Substitutions in an antibody Fv against a Knr4/Smi1-like protein

The target is a Knr4/Smi1-like domain-containing protein from Bacillales.

Target sequence: MDFTKLNIHEKNDNAEELEILEVEKEMGGKLPALYKMILRRMNGFLLDEGVSLYGTEDICERNSTWEVSIYAQGYIAIGDDSGGTVLLMVFEENATTVIGVDAGDMDPLNGVTIAFDIAEWIEKGCQMTY

Starting Fv, each chain numbered sequentially: VH: QVQLQQSGPELVRPGVSVKISCKGSGYTFTSGPMHWVKQSHAESLEWIGVISPKSGKTNYNQKFKDKATMTVDISSSTAYLELARLTSEDSAIYYCARRSFEPEVEDYWGQGTLVTVSS VL: DIVMTQTPKFLLVSAGDKVTITCKASQSISKSLTWYQQKPGQSPKLLIYYASKRYTGVPDRFTGSGYGTDFTFTISTVQAEDLAVYFCQQNNSKNTTFGGGTKVEIK

Modelled complex:
Amino acid sequence: MDFTKLNIHEKNDNAEELEILEVEKEMGGKLPALYKMILRRMNGFLLDEGVSLYGTEDICERNSTWEVSIYAQGYIAIGDDSGGTVLLMVFEENATTVIGVDAGDMDPLNGVTIAFDIAEWIEKGCQMTY
Amino acid sequence: QVQLQQSGPELVRPGVSVKISCKGSGYTFTSGPMHWVKQSHAESLEWIGVISPKSGKTNYNQKFKDKATMTVDISSSTAYLELARLTSEDSAIYYCARRSFEPEVEDYWGQGTLVTVSS
Amino acid sequence: DIVMTQTPKFLLVSAGDKVTITCKASQSISKSLTWYQQKPGQSPKLLIYYASKRYTGVPDRFTGSGYGTDFTFTISTVQAEDLAVYFCQQNNSKNTTFGGGTKVEIK
Repeated sequence: MDFTKLNIHEKNDNAEELEILEVEKEMGGKLPALYKMILRRMNGFLLDEGVSLYGTEDICERNSTWEVSIYAQGYIAIGDDSGGTVLLMVFEENATTVIGVDAGDMDPLNGVTIAFDIAEWIEKGCQMTY
Repeated sequence: QVQLQQSGPELVRPGVSVKISCKGSGYTFTSGPMHWVKQSHAESLEWIGVISPKSGKTNYNQKFKDKATMTVDISSSTAYLELARLTSEDSAIYYCARRSFEPEVEDYWGQGTLVTVSS
Repeated sequence: DIVMTQTPKFLLVSAGDKVTITCKASQSISKSLTWYQQKPGQSPKLLIYYASKRYTGVPDRFTGSGYGTDFTFTISTVQAEDLAVYFCQQNNSKNTTFGGGTKVEIK
């Protein structure tokens, strides 16, 4: 996976398998396999453009703060744009699509597709559609 | 051209209700949620909540849960804010606002509706 | 709720002066901070998003900076048309919150 197009402001080292497993235990489900692949290379980051991908230290708190389990059942927040858009994936191991939703409503039905494949989204520099 | 046109000023007595309208045009009304914001003083903005026009689903700031009711009428592309049991503390300008998902196109705000609660 | 503490509440300045406004968040909000300008009789207008990025058409004299809890908004050389109230807003939680505002008046 190629990260060279990311304008990284801040990043963490790769996630350990125990950190990933602890997240899955706490959240009661399997994280998307492509998202875990990213975590094993870079355990969360913040781009200069404001796009953030959550790491294992943040994702549980972020999902609680966004109230994802209440307003976007069956989804998990894996990032945001620092501007009121939250990035969701279906909370299933085979999920690949990233959708953006308004942080205030957190409604997947109002979401827009940001990318059909999160790994491709990363490789293209995490562009926020258009 | 996105526009949010709000209903005119309201002068009301304490204890009654008022219903403010916000008509959206220039975009697909159901494509994104509508936010409501209260401005009590020139330096005081508070988020009231948000409504999804597609589902009618709402999320309120806890402070306003017993004060405000948000609804939509999709056929007229209009969002509504109803304020109940008005007191002088409810005197404010009320805005509707809609976000764009485009990075360089941010919030669209209505012109505001002044509500004055007289003694 | 994330509390946004904005200072100062009021500035009376001369044209050409530098204006500095700060917002402090009660917890880290990363870069999730927006600055608005509200001129008399108008609705708020976006100036800066992602803490530091100027919205299209915003003059260079308006700048923002910060990360985490401490954020700064600056007007490098204030002009008469900059008479307004300025607000910060955090977008790091569902319950978005605003700073208390800073009224800028020009002598």

Every structure and outcome here is a computed prediction, not a laboratory measurement.

The first variant combines heavy F101P and E104R with light N91R and N92Y. Heavy F101 rests on target T85, V101 and V112, while heavy E104 has no steady partner. Light N91 lies against target G83 and G84, and the light N92 backbone hydrogen-bonds to target R62. Predicted binding is stronger than the starting design's, so this becomes the parent. Light R91 adds a hydrogen bond to the G83 backbone, and light Y92 reaches target E61, R62 and T65. Heavy R104 only brushes the surface, and heavy P101 loses the ring's contacts. The light-chain gains may outweigh that loss, though no substitution is isolated.

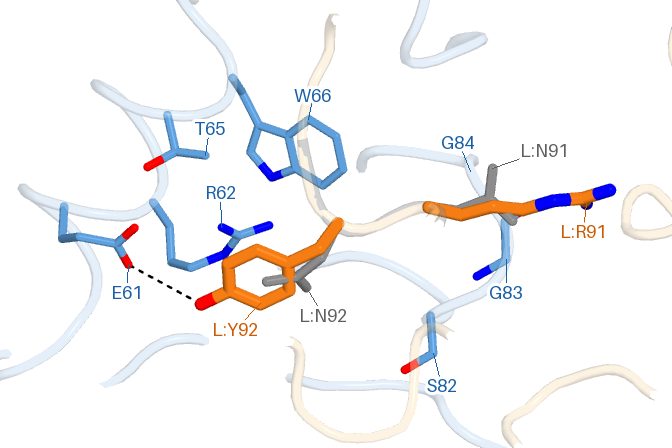
Light N92Y and N91R near target E61, R62, T65, G83 and G84, with old side chains gray, new ones orange and target residues blue. Dashes in these pictures mark polar contacts in a single prediction; only those that persist from model to model count as bonds in the text.

Next come heavy N59H and R104L with light K53Y and S93Q. Heavy N59 touches target Y71 and bonds to the D105 backbone; the other three make glancing contacts. Checked in silico, this looks like a downgrade. Heavy H59 bonds to Y71 but releases D105, and light Y92 loses E61 and T65. New contacts from light Y53 to target D48 and E49 apparently cannot compensate.

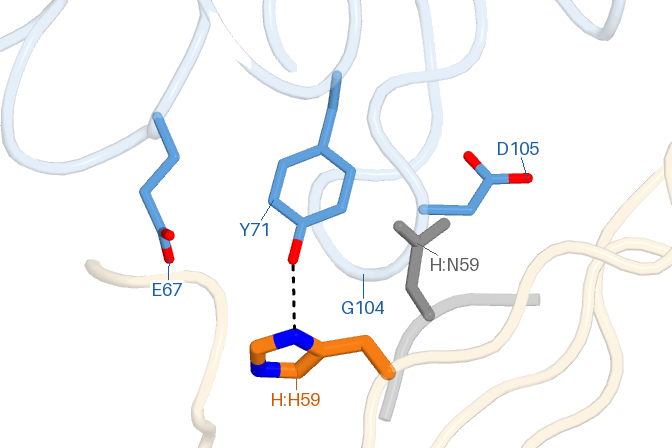
Heavy N59H near target Y71, G104 and D105.

Heavy V50K alone replaces a valine seated against target G104 and D105. According to the prediction, it binds far worse than the parent. No reliable pose emerges. Lysine might seem a good match for the aspartate, but this spot probably cannot accommodate a long, charged side chain.

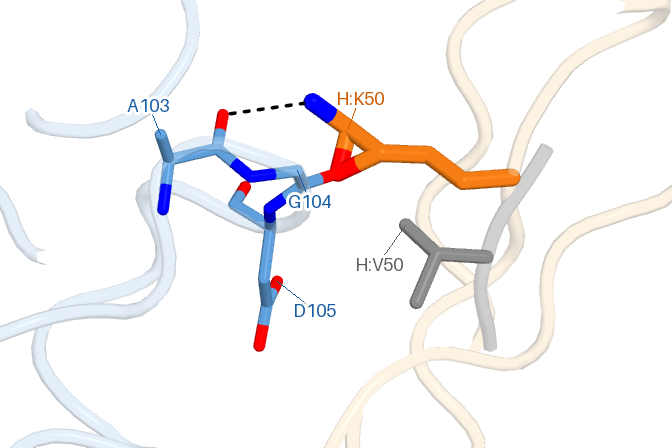
Heavy V50K near target A103, G104 and D105.

Heavy V50I and N59G are paired with light S32A and Y92I. The parent's residues touch, respectively, target G104 and D105, Y71 and D105, S82, and E61, R62 and T65. Modelled binding is much weaker than the parent's. Heavy I50 and light A32 keep their neighbours, but heavy G59 scarcely reaches the target and light I92 loses its side-chain hydrogen bonds. Those missing polar contacts are a plausible cost.

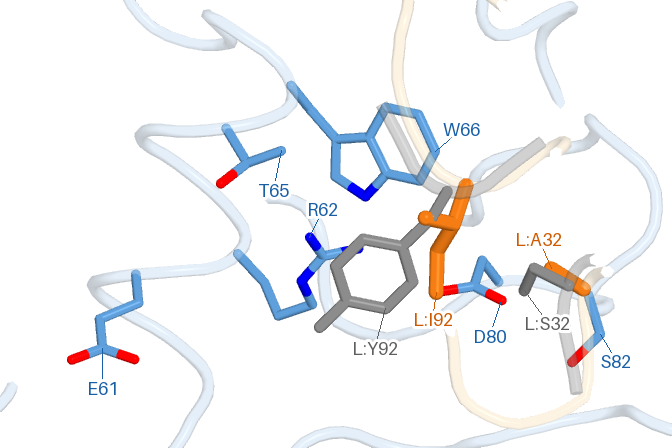
Light Y92I and S32A near target E61, R62, T65 and S82.

Heavy S55K, light Y92F and light S93D alter a serine bonded to target D107, the tyrosine bonded to E61 and R62, and a serine grazing T65 and W66. In silico, this is a large step down. Heavy K55 gives up D107 and merely skims target L109. Light F92, lacking the hydroxyl, retains only R62. Either loss could matter, and again lysine finds no salt bridge.

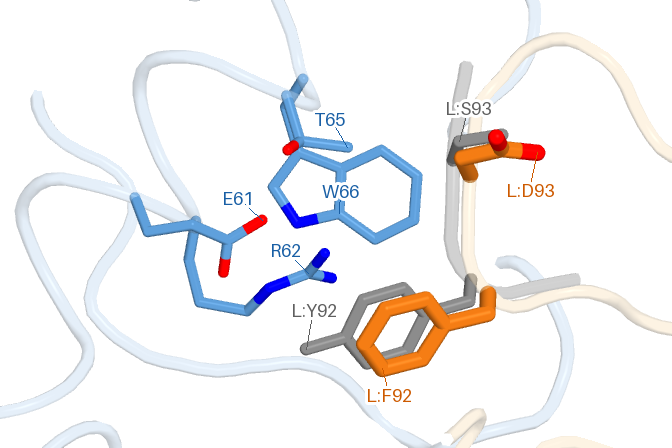
Light Y92F and S93D near target E61, R62, T65 and W66.

Heavy E102D comes with light S32L, S93D and K94I. Heavy E102 touches target T129, light S32 touches S82, light S93 grazes T65 and W66, and light K94 lies along E67 and Y71 while bonding to the G104 backbone. The prediction puts binding far below the parent's. Without a dependable pose the cause is uncertain, though isoleucine cannot supply the lysine's side-chain hydrogen bond.

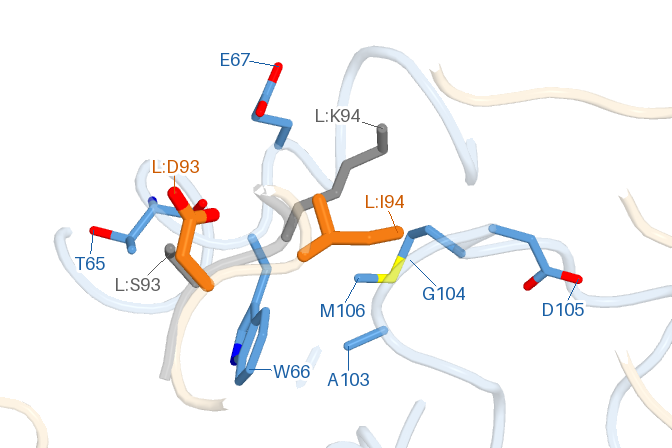
Light K94I and S93D, laid onto the parent's pose, near target T65, W66, E67 and G104.

Heavy R99K joins light K53T and S93E. The arginine forms a salt bridge with target D102 and bonds to the G84 backbone, whereas both light residues are peripheral. Computed binding is weaker than the parent's. Heavy K99 bonds to target G83 and T85 but loses the salt bridge, suggesting that arginine's broad guanidinium spans this site better than a single amine.

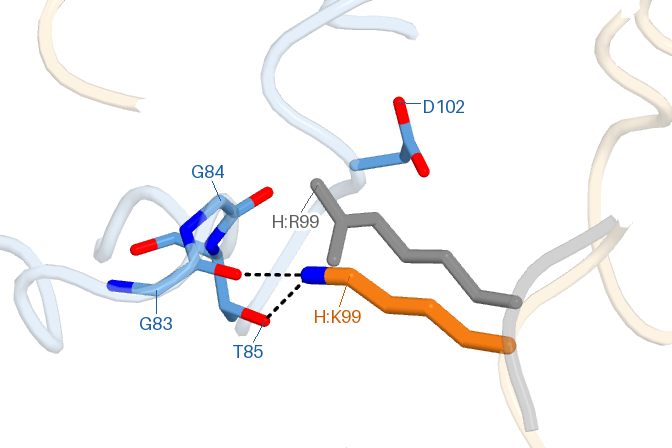
Heavy R99K near target G83, G84, T85 and D102.

The next variant carries heavy P33G and R99G with light Y50F. Heavy P33 rests on target D102 and D105, heavy R99 bridges G84 and D102, and light Y50 covers E49, G50 and D81 through G83. The computed result is a steep downgrade. Both glycines hardly reach D102, and light F50 shifts toward target L46 and D48. Stripping away the partners of D102 is the likeliest explanation.

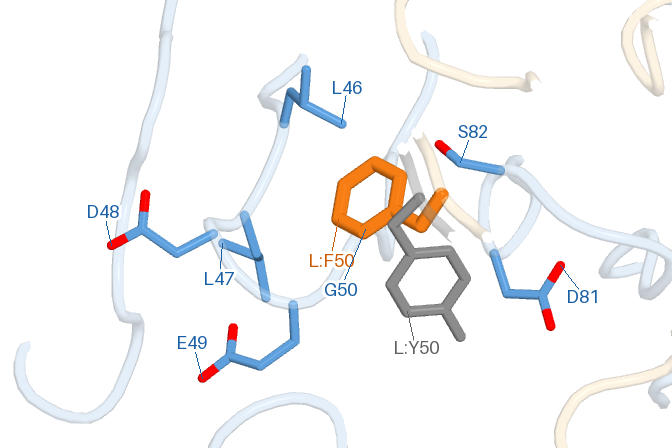
Light Y50F near target L46, D48, E49, G50, D81 and S82.

Heavy K57R and N59S accompany light S32P and S93Q. Heavy K57 bonds to the target Y71 backbone and touches D107, heavy N59 engages Y71 and D105, light S32 meets S82, and light S93 skims T65 and W66. This variant is predicted to bind far worse than the parent. Heavy R57 gains backbone bonds to target D105 and M106, but heavy S59 falls short of its partners, and light Y50 loses G83. The contacts do not readily explain so large a drop.

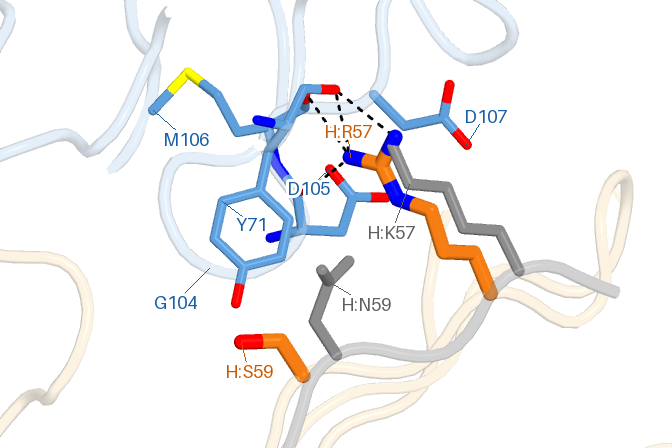
Heavy K57R and N59S near target Y71, D105, M106 and D107.

Heavy V105P is combined with light R91N, Y92N and K94A. The valine grazes target G83, while the light residues hold G83 and G84, E61 through T65, and E67, Y71 and G104. Expected binding is far weaker than the parent's, and the complex has no trustworthy pose. Both asparagines were present in the starting design, so the lost lysine or the new proline may be what unsettles it.

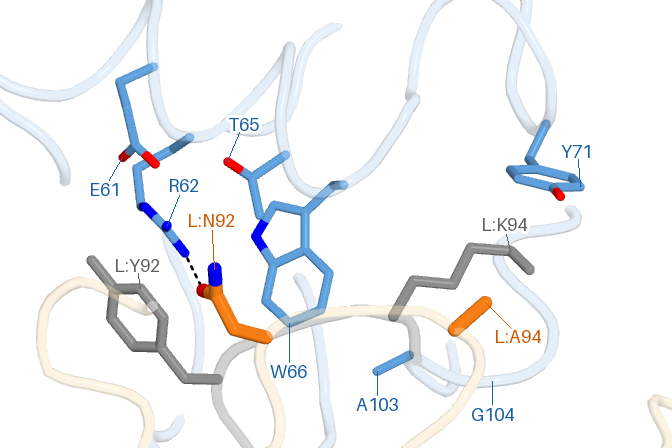
Light K94A and Y92N, laid onto the parent's pose, near target E61, R62, Y71 and G104.

Heavy P33S alone changes the proline resting on target D102 and D105. Checked in silico, it looks like an upgrade, and it becomes the parent. Heavy S33 hydrogen-bonds to target D102, D105 and N110, and the heavy G32 backbone also engages N110. A small hydroxyl seems to suit this polar cluster, offering bonds that neither proline nor glycine can make with a side chain. Light Y92 loses its E61 bond, so that bond appears dispensable.

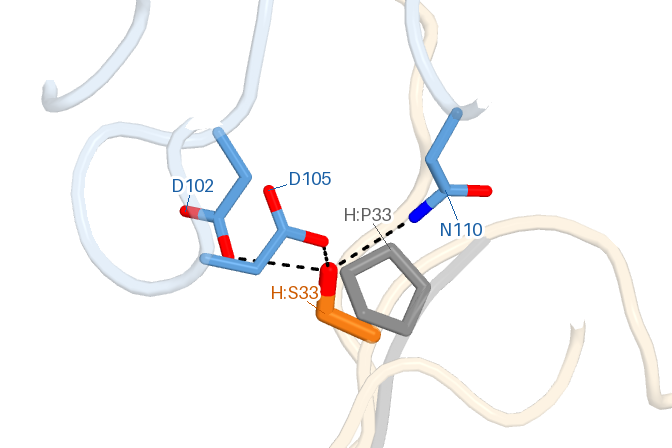
Heavy P33S near target D102, D105 and N110.

Heavy T58D, light S32G and light S93G replace residues that respectively graze target Y71, rest on S82, and graze T65 and W66. By the prediction, binding is worse than the parent's. Light G32 gains a backbone bond with S82, while heavy S33 loses its bond to D102. The glycines may loosen their loops, and added negative charge may sit poorly against this acidic target.

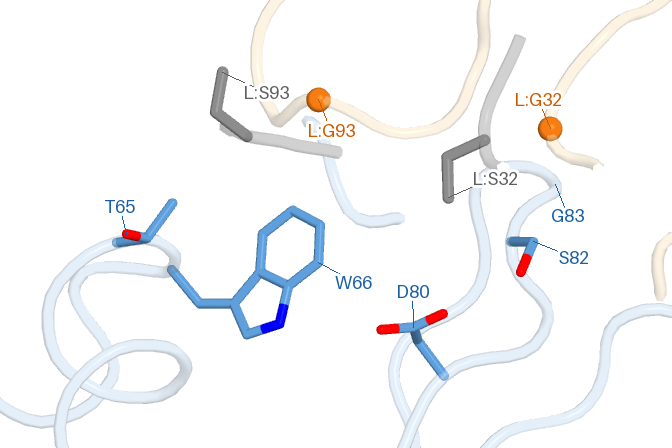
Light S32G and S93G near target T65, W66 and S82.

Heavy N59L and R99N come with light Y92L. In this parent, heavy N59 touches target Y71 and bonds to the G104 backbone, heavy R99 engages G83, G84 and D102, and light Y92 holds R62. Modelled binding is much weaker, with no convincing pose. Asparagine cannot form the D102 salt bridge, a likely contributor given the other substitutions at heavy 99.

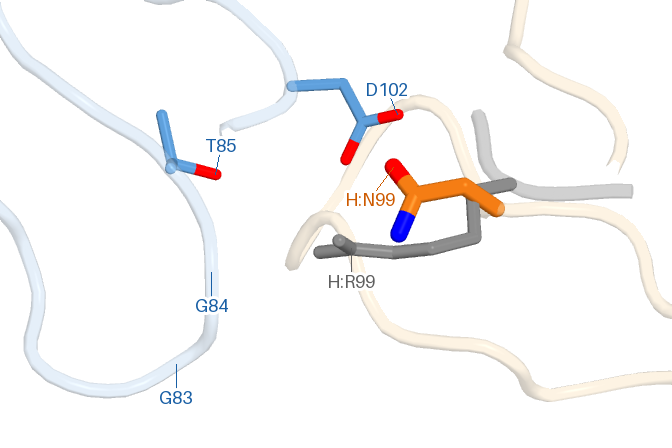
Heavy R99N, laid onto the parent's pose, near target G83, G84, T85 and D102.

Heavy E102I is tried with light Y50V and N95G. Heavy E102 just reaches target V112, light Y50 bonds to the backbone of D48 through G50 and touches S82, and light N95 has no steady contact. In silico, this is an upgrade, and all three are kept. Heavy I102 nestles against target V112 and I114, and heavy P101 adds G100 and V101, while light V50 retains only S82. Trading a carboxylate for hydrocarbon on a hydrophobic patch plausibly helps, though the credit cannot be separated.

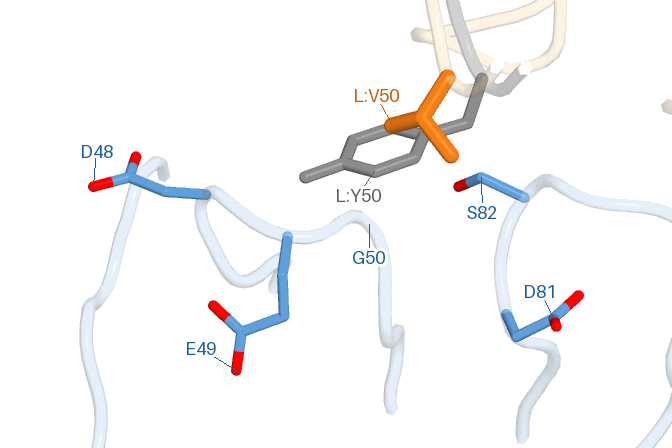
Light Y50V near target D48, E49, G50, D81 and S82.

This last variant is the best overall, with a confidently modelled interface and predicted binding far better than the start's. It carries heavy P33S, F101P, E102I and E104R, and light Y50V, N91R, N92Y and N95G.

Final Fv: VH: QVQLQQSGPELVRPGVSVKISCKGSGYTFTSGSMHWVKQSHAESLEWIGVISPKSGKTNYNQKFKDKATMTVDISSSTAYLELARLTSEDSAIYYCARRSPIPRVEDYWGQGTLVTVSS VL: DIVMTQTPKFLLVSAGDKVTITCKASQSISKSLTWYQQKPGQSPKLLIYVASKRYTGVPDRFTGSGYGTDFTFTISTVQAEDLAVYFCQQRYSKGTTFGGGTKVEIK

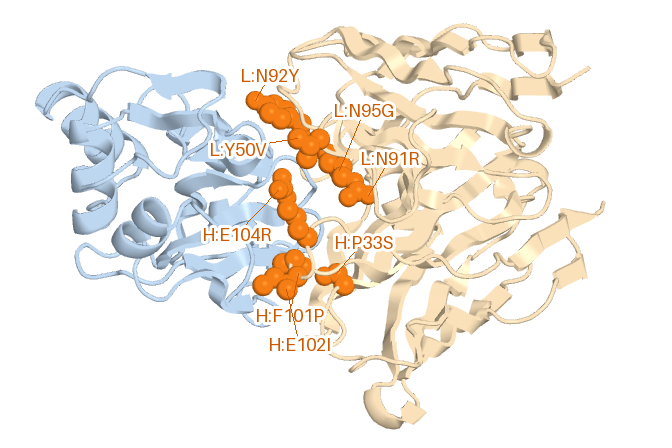
The final complex, with the target pale blue, the binder pale orange and side chains that differ from the start as orange spheres.

The predictions favor close polar pairing with target D102, D105, D107 and N110: arginine at heavy 99, histidine at heavy 35, serines at heavy 33, 52 and 55, and asparagine nearby at heavy 59. Compact nonpolar residues suit heavy 50, against G104, and heavy 101 and 102, against V101, V112 and I114. Arginines at heavy 104 and light 91 meet target D81 and G83. Light Y92 and K94 cover R62, W66, E67 and Y71, while light K31 and Y67, never varied, hold the H9 and L46 edge.

Avoid lysine at heavy 50, and be wary of replacing heavy S55, N59 or R99, or light S32, Y92 or K94 in the final design, although those were only changed in combination. Even on this acidic surface, the predictions favor positive charge only where it fits.